Design review of a nanobody against a pyrroline-5-carboxylate reductase domain protein

The target is a pyrroline-5-carboxylate reductase catalytic N-terminal domain-containing protein from Bacteroidota.

Target sequence: MKIGILGSGNMGGKIGKLWGLAGHEVMFSSRNPQKLTTLTEGLKSGHVGTVTETIEFAEIILLAINYWTIKEVTEQLGASAKTIIDLTNPYKWSEKSGLERVIAEDISGAETLQNELKTSIIIKAFSSHQANALEKHHSNPKLSVLYTCNSENGKQVAETLIEDAGFVPVYYGGLDKSKDIELFGKFSNKLMTLEEAKIEITK

Starting nanobody, numbered sequentially rather than by an antibody scheme: EVQLVESGGGLVQPGRSLTLSCAASGFTISDFVNGWYRQAPGKQRELVAAIVFDEIYVADSVKGRFTISRDNAKNSIYLQMNSLRPEDTALYYCAAINIKTKKTYWGQGTQVTVSS

Here is the predicted structure of the unmutated complex.
Amino acid sequence: MKIGILGSGNMGGKIGKLWGLAGHEVMFSSRNPQKLTTLTEGLKSGHVGTVTETIEFAEIILLAINYWTIKEVTEQLGASAKTIIDLTNPYKWSEKSGLERVIAEDISGAETLQNELKTSIIIKAFSSHQANALEKHHSNPKLSVLYTCNSENGKQVAETLIEDAGFVPVYYGGLDKSKDIELFGKFSNKLMTLEEAKIEITK
Amino acid sequence: EVQLVESGGGLVQPGRSLTLSCAASGFTISDFVNGWYRQAPGKQRELVAAIVFDEIYVADSVKGRFTISRDNAKNSIYLQMNSLRPEDTALYYCAAINIKTKKTYWGQGTQVTVSS
Repeated sequence: MKIGILGSGNMGGKIGKLWGLAGHEVMFSSRNPQKLTTLTEGLKSGHVGTVTETIEFAEIILLAINYWTIKEVTEQLGASAKTIIDLTNPYKWSEKSGLERVIAEDISGAETLQNELKTSIIIKAFSSHQANALEKHHSNPKLSVLYTCNSENGKQVAETLIEDAGFVPVYYGGLDKSKDIELFGKFSNKLMTLEEAKIEITK
Repeated sequence: EVQLVESGGGLVQPGRSLTLSCAASGFTISDFVNGWYRQAPGKQRELVAAIVFDEIYVADSVKGRFTISRDNAKNSIYLQMNSLRPEDTALYYCAAINIKTKKTYWGQGTQVTVSS
């Protein structure tokens, strides 16, 4: 698949590299091209580009940016028909009190993104884990990654890409359940095998 | 008991460096979102740097000079402060936000004074 990485920090860079090693064509976007050269090392089809070039290249987008920049990116995505794996969490740092939610409590970040990008398929995944936890737990038994999606085509993409990154995909439900797998949700920072995940999602 | 204890503050000359440490006890720092704040006399407390999962935020006023890091094995958070200026003089606090409860815990602070 042709995959664009928007936000090539620790999570975006590492997941994008895993997909590149699995044989996908990957383009990384960054404001710091020096760090991109290490990301493309060992990839047969690893590329670097601007946000605009990455959007034009990609069939699948990993959205791994800071949430306070999301409006600029959604404007550039516009009416494009992409499949988007959303890693973002709808929070900003408060100078006075720490981390603050910037959307209503009764809607998820994934639902908000789908409302902004009506022509795209939104998959919520990887938003409740740290990169070092994902690196540590891709061996036997593999770490489960819960995902939410409203589309059957999106579910097929999620199943393929989560598995190709070395994890076990677990469907959790539609985007209306995405808060549970976002920051501060029920499964936030929770590491589970497939067997554990099957038990925990029925509770 | 949940505690955050800062250390590493002191008096330094402009242009020099300091490393602040924040040792956590009573909880595991990887279960928390972490940050460093500072408050100068007569001013509002301001965010200096933060870690949100794997994303690092650094305030514009210290960008390129300060670096935040976390060591899960030592249950500690660090602030590397380079090229210190007199306006960096403040009481520096570490903060941790519980990922499940959203409760924020604050250390008591460590003083940094940058003066000739």

All structures and binding effects described here are inferred by computation, not measured.

Round 1 tries F53S in the binder's CDR2, and incorporating it is predicted to reduce affinity relative to the starting design. Phe53 rests against the target's Ser128, Gln130 and Leu183, whereas the serine variant cannot be placed reliably on the target. A small polar side chain probably leaves uncovered a surface that the ring was burying.

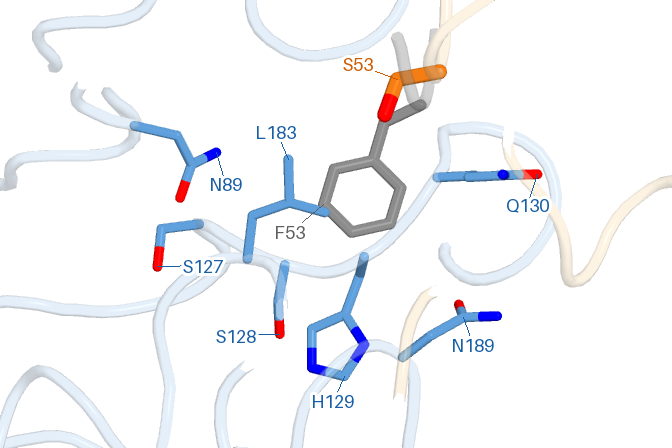
F53S beside target Ser128, Gln130 and Leu183, with the old side chain in gray, the new one in orange and target residues in blue. Each close-up shows one of several predicted models, with close polar atoms joined by dashes; the text counts only contacts that most of the models share.

Round 2 makes I99T in CDR3. Next to the incumbent, still the starting design, this variant is expected to bind worse. Ile99 lies against the target's Leu183 and Ser188, and with threonine no dependable binding mode emerges. Threonine keeps the branched shape but is shorter and carries a hydroxyl, which may suit this partly hydrophobic patch poorly.

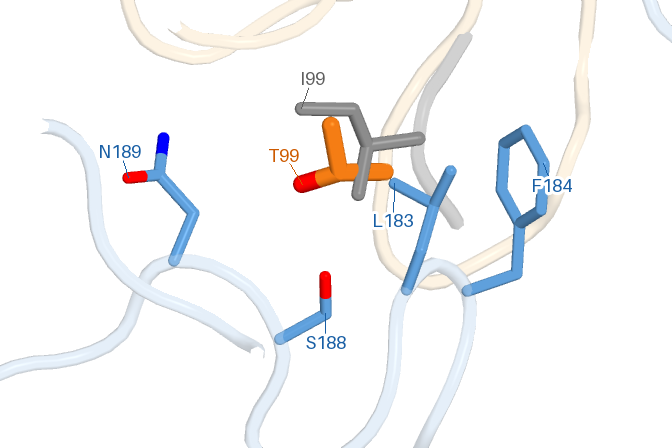
I99T with target Leu183, Phe184, Ser188 and Asn189.

In round 3, the CDR2 mutation V52W, compared with the incumbent, is predicted to reduce affinity. Val52 contacts the target's Trp93, and the variant's position on the target is uncertain. Two tryptophans can stack favorably, but there may be too little room here for a second indole.

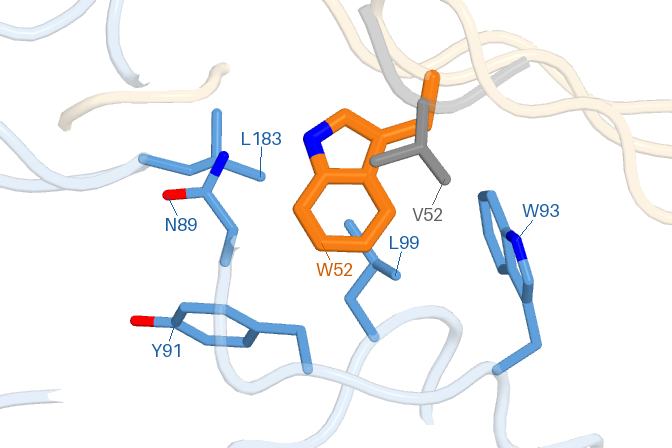
V52W near target Tyr91, Trp93, Leu99 and Leu183.

Incorporating F53L in round 4 is predicted to boost affinity. Leucine keeps the phenylalanine's contacts with target Ser128, Gln130 and Leu183 and also reaches Asn189. A branched aliphatic side chain seems to fit this spot better than a flat ring, while retaining the hydrophobic bulk that serine lacks. Elsewhere, binder Val33 trades target Leu99 for Phe184, which binder Ile97 lets go, and the binder's Ala59 and Glu46 approach target Glu95, the latter bringing like charges together. The F53L design becomes the incumbent.

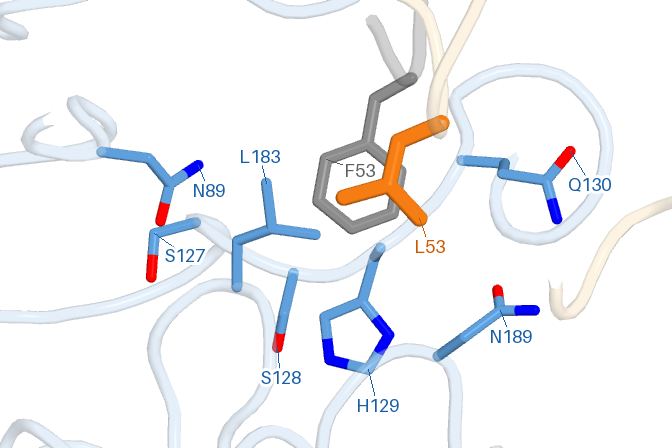
F53L among target Ser128, Gln130, Leu183 and Asn189.

Round 5 changes the same position with L53Y. Next to the incumbent, the variant is modelled as binding worse. Leucine's defined contacts with target Ser128, Gln130, Leu183 and Asn189 give way to a complex too uncertain to interpret. Tyrosine restores the ring and adds a hydroxyl, so the result is consistent with a preference for a medium-sized, nonpolar side chain.

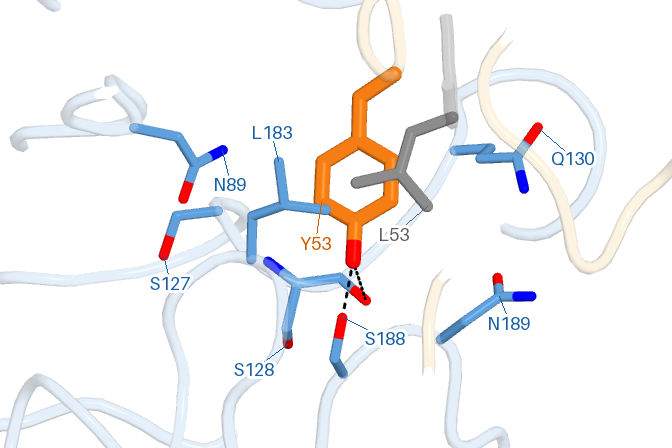
L53Y with target Ser128, Gln130, Leu183 and Asn189.

In round 6, I99V, compared with the incumbent, is predicted to preserve affinity. Ile99 now sits against target Phe184, and valine does the same. Binder Val33 regains target Leu99 and binder Asn72 forms a hydrogen bond to target Gln130, while the binder's Glu46 and Ala59 move away from Glu95. Valine is about the size of threonine, which points to polarity as the problem in round 2, although the backgrounds differ. The incumbent keeps Ile99.

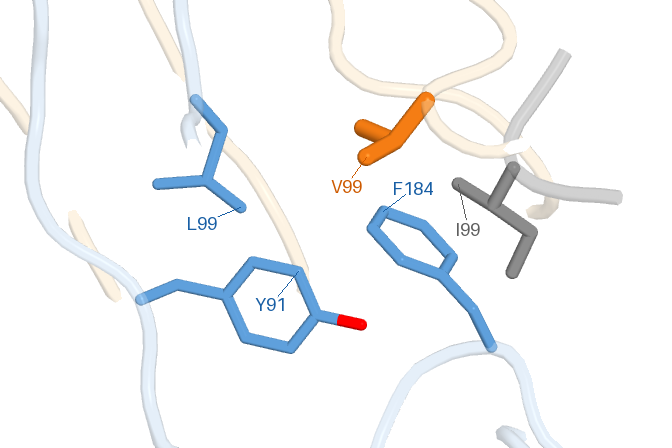
I99V near target Tyr91, Leu99 and Phe184, with the old binder laid onto the new pose.

Round 7 applies V52W to the design carrying Leu53, where incorporating it is predicted to reduce affinity sharply. Val52 here touches both Trp93 and Leu183 of the target, and the tryptophan variant again has no trustworthy placement. A loss in both backgrounds strengthens the inference that this space cannot hold a large side chain.

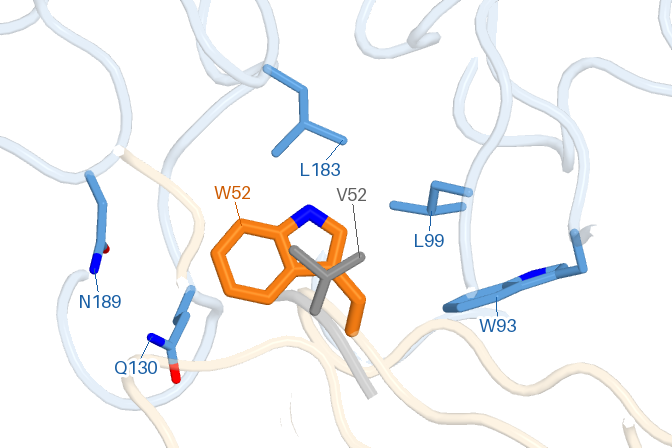
V52W with target Trp93, Leu99 and Leu183.

Round 8 makes D54S in CDR2, and next to the incumbent this variant is expected to bind worse. Asp54 nestles against target Asn10, Gln130 and Ala131 and forms a hydrogen bond to the Ala131 backbone. Serine only touches Ala131, without that bond, and hydrophobic contacts rearrange around target Leu99, Leu183 and Phe184. A carboxylate is a good acceptor for a backbone amide, and the shorter serine probably cannot replace it.

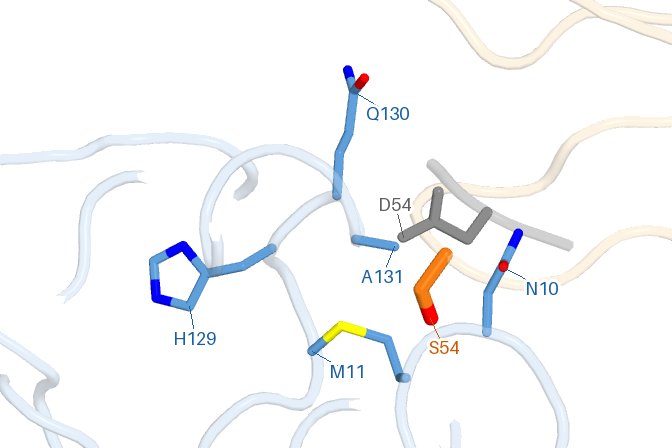
D54S beside target Asn10, Gln130 and Ala131.

In round 9, the CDR1 mutation D31Y, compared with the incumbent, is predicted to lower affinity. Asp31 forms a hydrogen bond with target Asn189, whereas tyrosine merely grazes that residue. The backbone of binder Ser30 also loses its bond to Asn189. The bulky ring appears to disrupt this small polar network without offering useful packing in return.

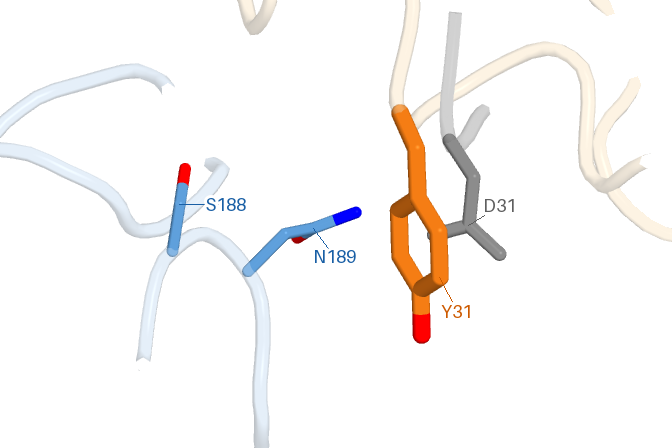
D31Y next to target Ser188 and Asn189.

Incorporating Y57I in CDR2, in round 10, is predicted to reduce affinity. Tyr57 leans on target Trp93, and the isoleucine variant yields no convincing arrangement of the two proteins. Hydrophobicity alone may be insufficient here, since a branched chain cannot present a broad aromatic surface to the indole.

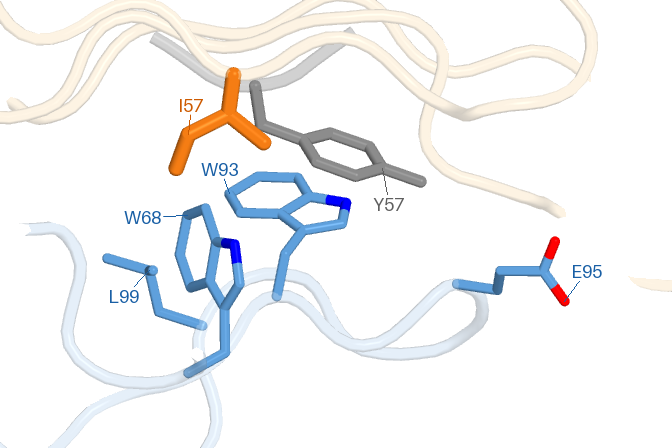
Y57I with target Trp68, Trp93, Glu95 and Leu99.

Round 11 tries D54F. Next to the incumbent, the variant is computed to bind worse. Phenylalanine finds new neighbors in target Met11, Leu87 and Ser127, but gives up the aspartate's contacts, including the bond to the Ala131 backbone. Elsewhere the binder picks up contacts with target Asn66 and Trp68 and loses some with Glu95, Leu183 and Phe184. Together with D54S, this suggests that the polar anchor is worth more than the hydrophobic packing available nearby.

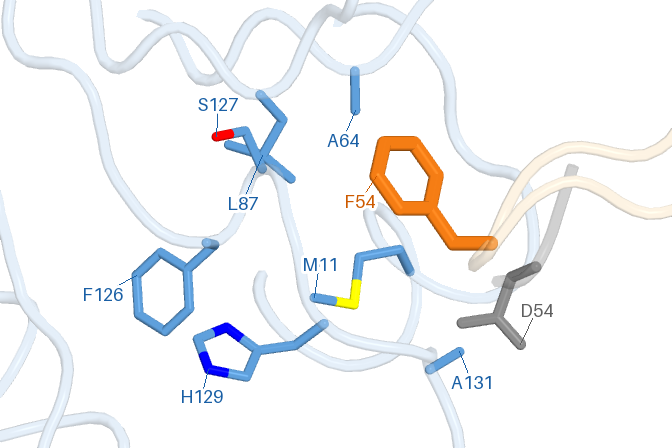
D54F among target Met11, Leu87, Ser127 and Ala131.

In round 12, Y57V, compared with the incumbent, is predicted to weaken binding. Valine touches target Trp68 as well as the tyrosine's partner Trp93, but the whole binder shifts. Its Asp54 gains hydrogen bonds to target Asn10 and Asn132, while its Ser30 loses the bond to Asn189 and its Val33 moves from Phe184 to Leu99. These mixed changes do not clearly explain the loss, though the ring may help set the binder's orientation.

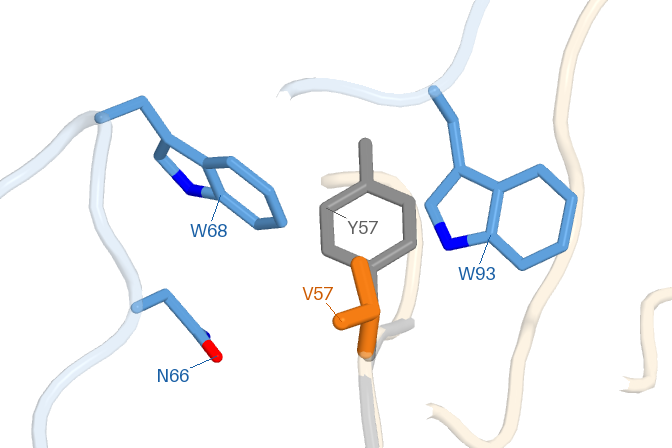
Y57V near target Asn66, Trp68 and Trp93, with the old binder laid onto the new pose.

Round 13 makes K100R in CDR3, and incorporating it is predicted to boost affinity greatly. Lys100 only brushes target Lys190. Arginine lies along Lys186 and Lys190 and forms a hydrogen bond to the target's Ser188 backbone. Next door, binder Ile99 gains a backbone-to-backbone bond with target Phe184 and a contact with Asn189, while binder Leu53 loses touch with Leu183.

The charge is unchanged and the target's lysines are themselves positive, so charge attraction is an unlikely explanation. More plausibly, the guanidinium group reaches a backbone carbonyl that lysine misses and helps seat CDR3 against this target loop. The design with F53L and K100R becomes the incumbent.

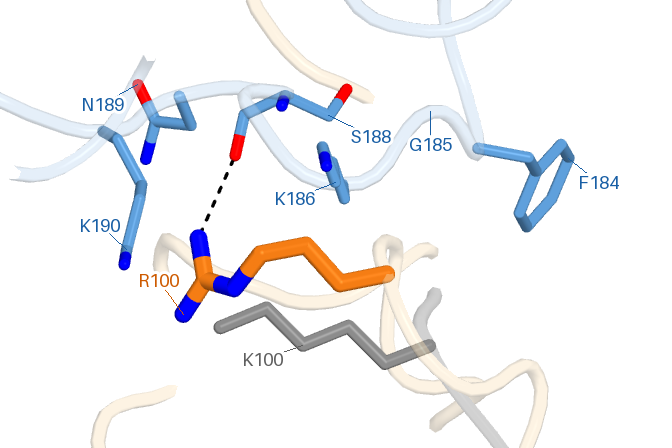
K100R with target Phe184, Lys186, Ser188 and Lys190.

Round 14 tries V52A, and next to the new incumbent the variant is expected to bind about equally well. Alanine retains the contact with target Trp93 but no longer reaches Leu183. Binder Leu53 takes up that contact and binder Ile97 meets target Phe184, which may offset the loss. The position seems to tolerate shrinking much better than enlargement. Val52 stays.

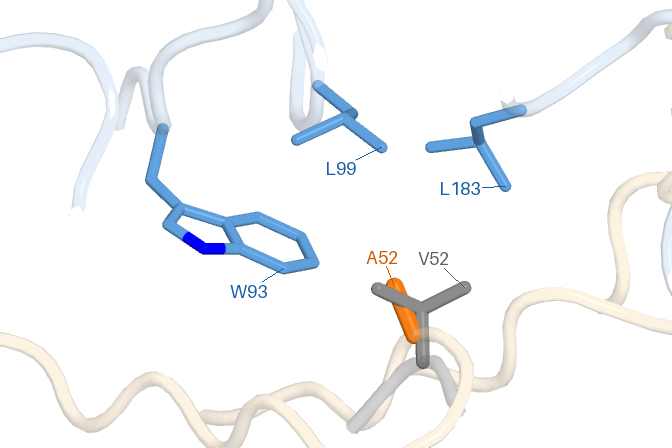
V52A beside target Trp93, Leu99 and Leu183.

In round 15, Y57F, compared with the incumbent, is predicted to preserve affinity. Phenylalanine stays on target Trp93 and also touches Glu95. Binder Asp60 gains a backbone hydrogen bond to Glu95, but brings its own negative charge close. Set beside the isoleucine and valine results, this suggests that the ring matters and the hydroxyl is dispensable. The mutation is not carried forward.

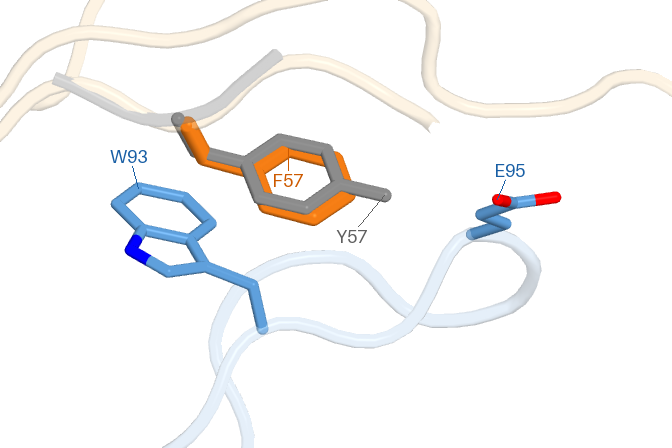
Y57F with target Trp93 and Glu95.

Incorporating I97L in CDR3, in round 16, is not expected to alter affinity appreciably. Ile97 makes only glancing contact with target Phe184, and leucine settles more fully against it. The closer packing brings no evident benefit, for reasons the contacts do not reveal, and the incumbent retains Ile97.

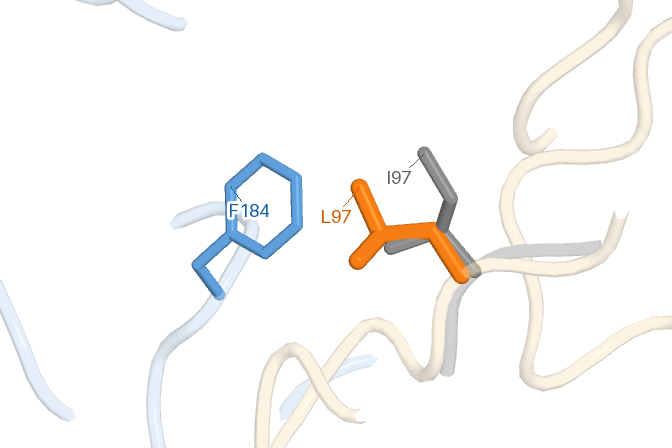
I97L next to target Phe184.

Round 17 makes S30T in CDR1. Next to the incumbent, this variant is modelled as binding about as well. Both residues form a hydrogen bond to target Asn189 through their backbone, which probably explains why an added methyl group makes little difference. Ser30 is kept.

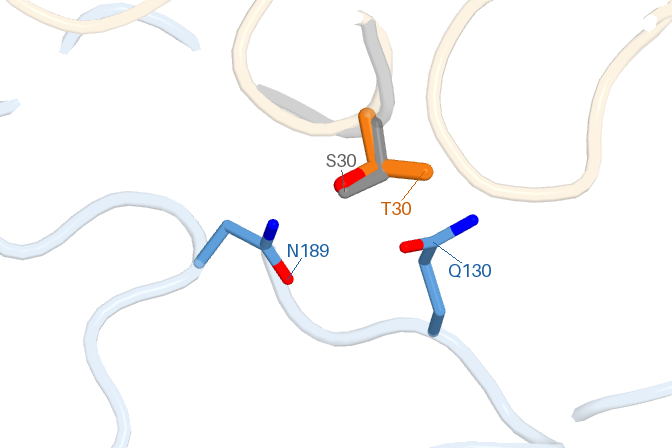
S30T near target Gln130 and Asn189.

The best design overall is the one from round 13, carrying F53L and K100R. It is predicted to bind far better than the starting nanobody, although confidence in its modelled interface is only moderate.

Final sequence: EVQLVESGGGLVQPGRSLTLSCAASGFTISDFVNGWYRQAPGKQRELVAAIVLDEIYVADSVKGRFTISRDNAKNSIYLQMNSLRPEDTALYYCAAINIRTKKTYWGQGTQVTVSS

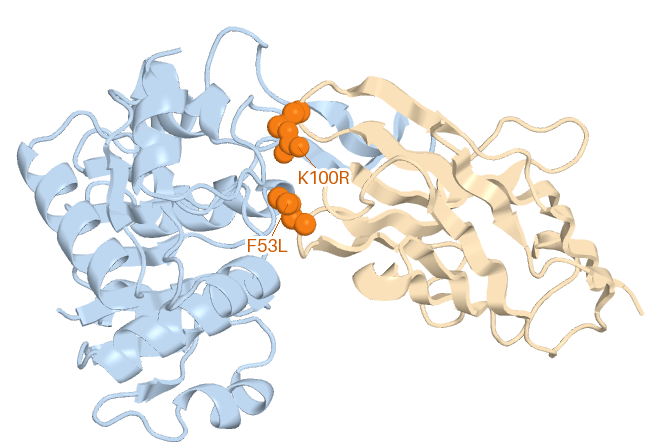
The whole final complex, with the target in pale blue, the binder in pale orange and the side chains changed by F53L and K100R as orange spheres.

The predictions favor a binder that combines well-fitted packing with hydrogen bonds to the backbone of the target. In CDR3, they favor arginine at position 100, reaching the target's Ser188 backbone beside Lys186 and Lys190, and a nonpolar residue at 99, either isoleucine or, as tried before K100R, valine. In CDR2, they favor leucine at 53 against target Ser128, Gln130 and Asn189, and aspartate at 54 to anchor on the Ala131 backbone. Target Trp93, which the binder's Val33, Leu47 and Ala50 also surround, is best met by an aromatic ring at 57 and a small hydrophobic side chain at 52. In CDR1, they favor keeping Asp31 as a partner for target Asn189.

The changes to avoid, on these predictions, are tryptophan at 52, serine or tyrosine at 53, threonine at 99, isoleucine or valine at 57, and replacements that give up the hydrogen bonds of Asp31 or Asp54. Conservative mutations at binder positions 30 and 97 appear tolerated, with no predicted gain.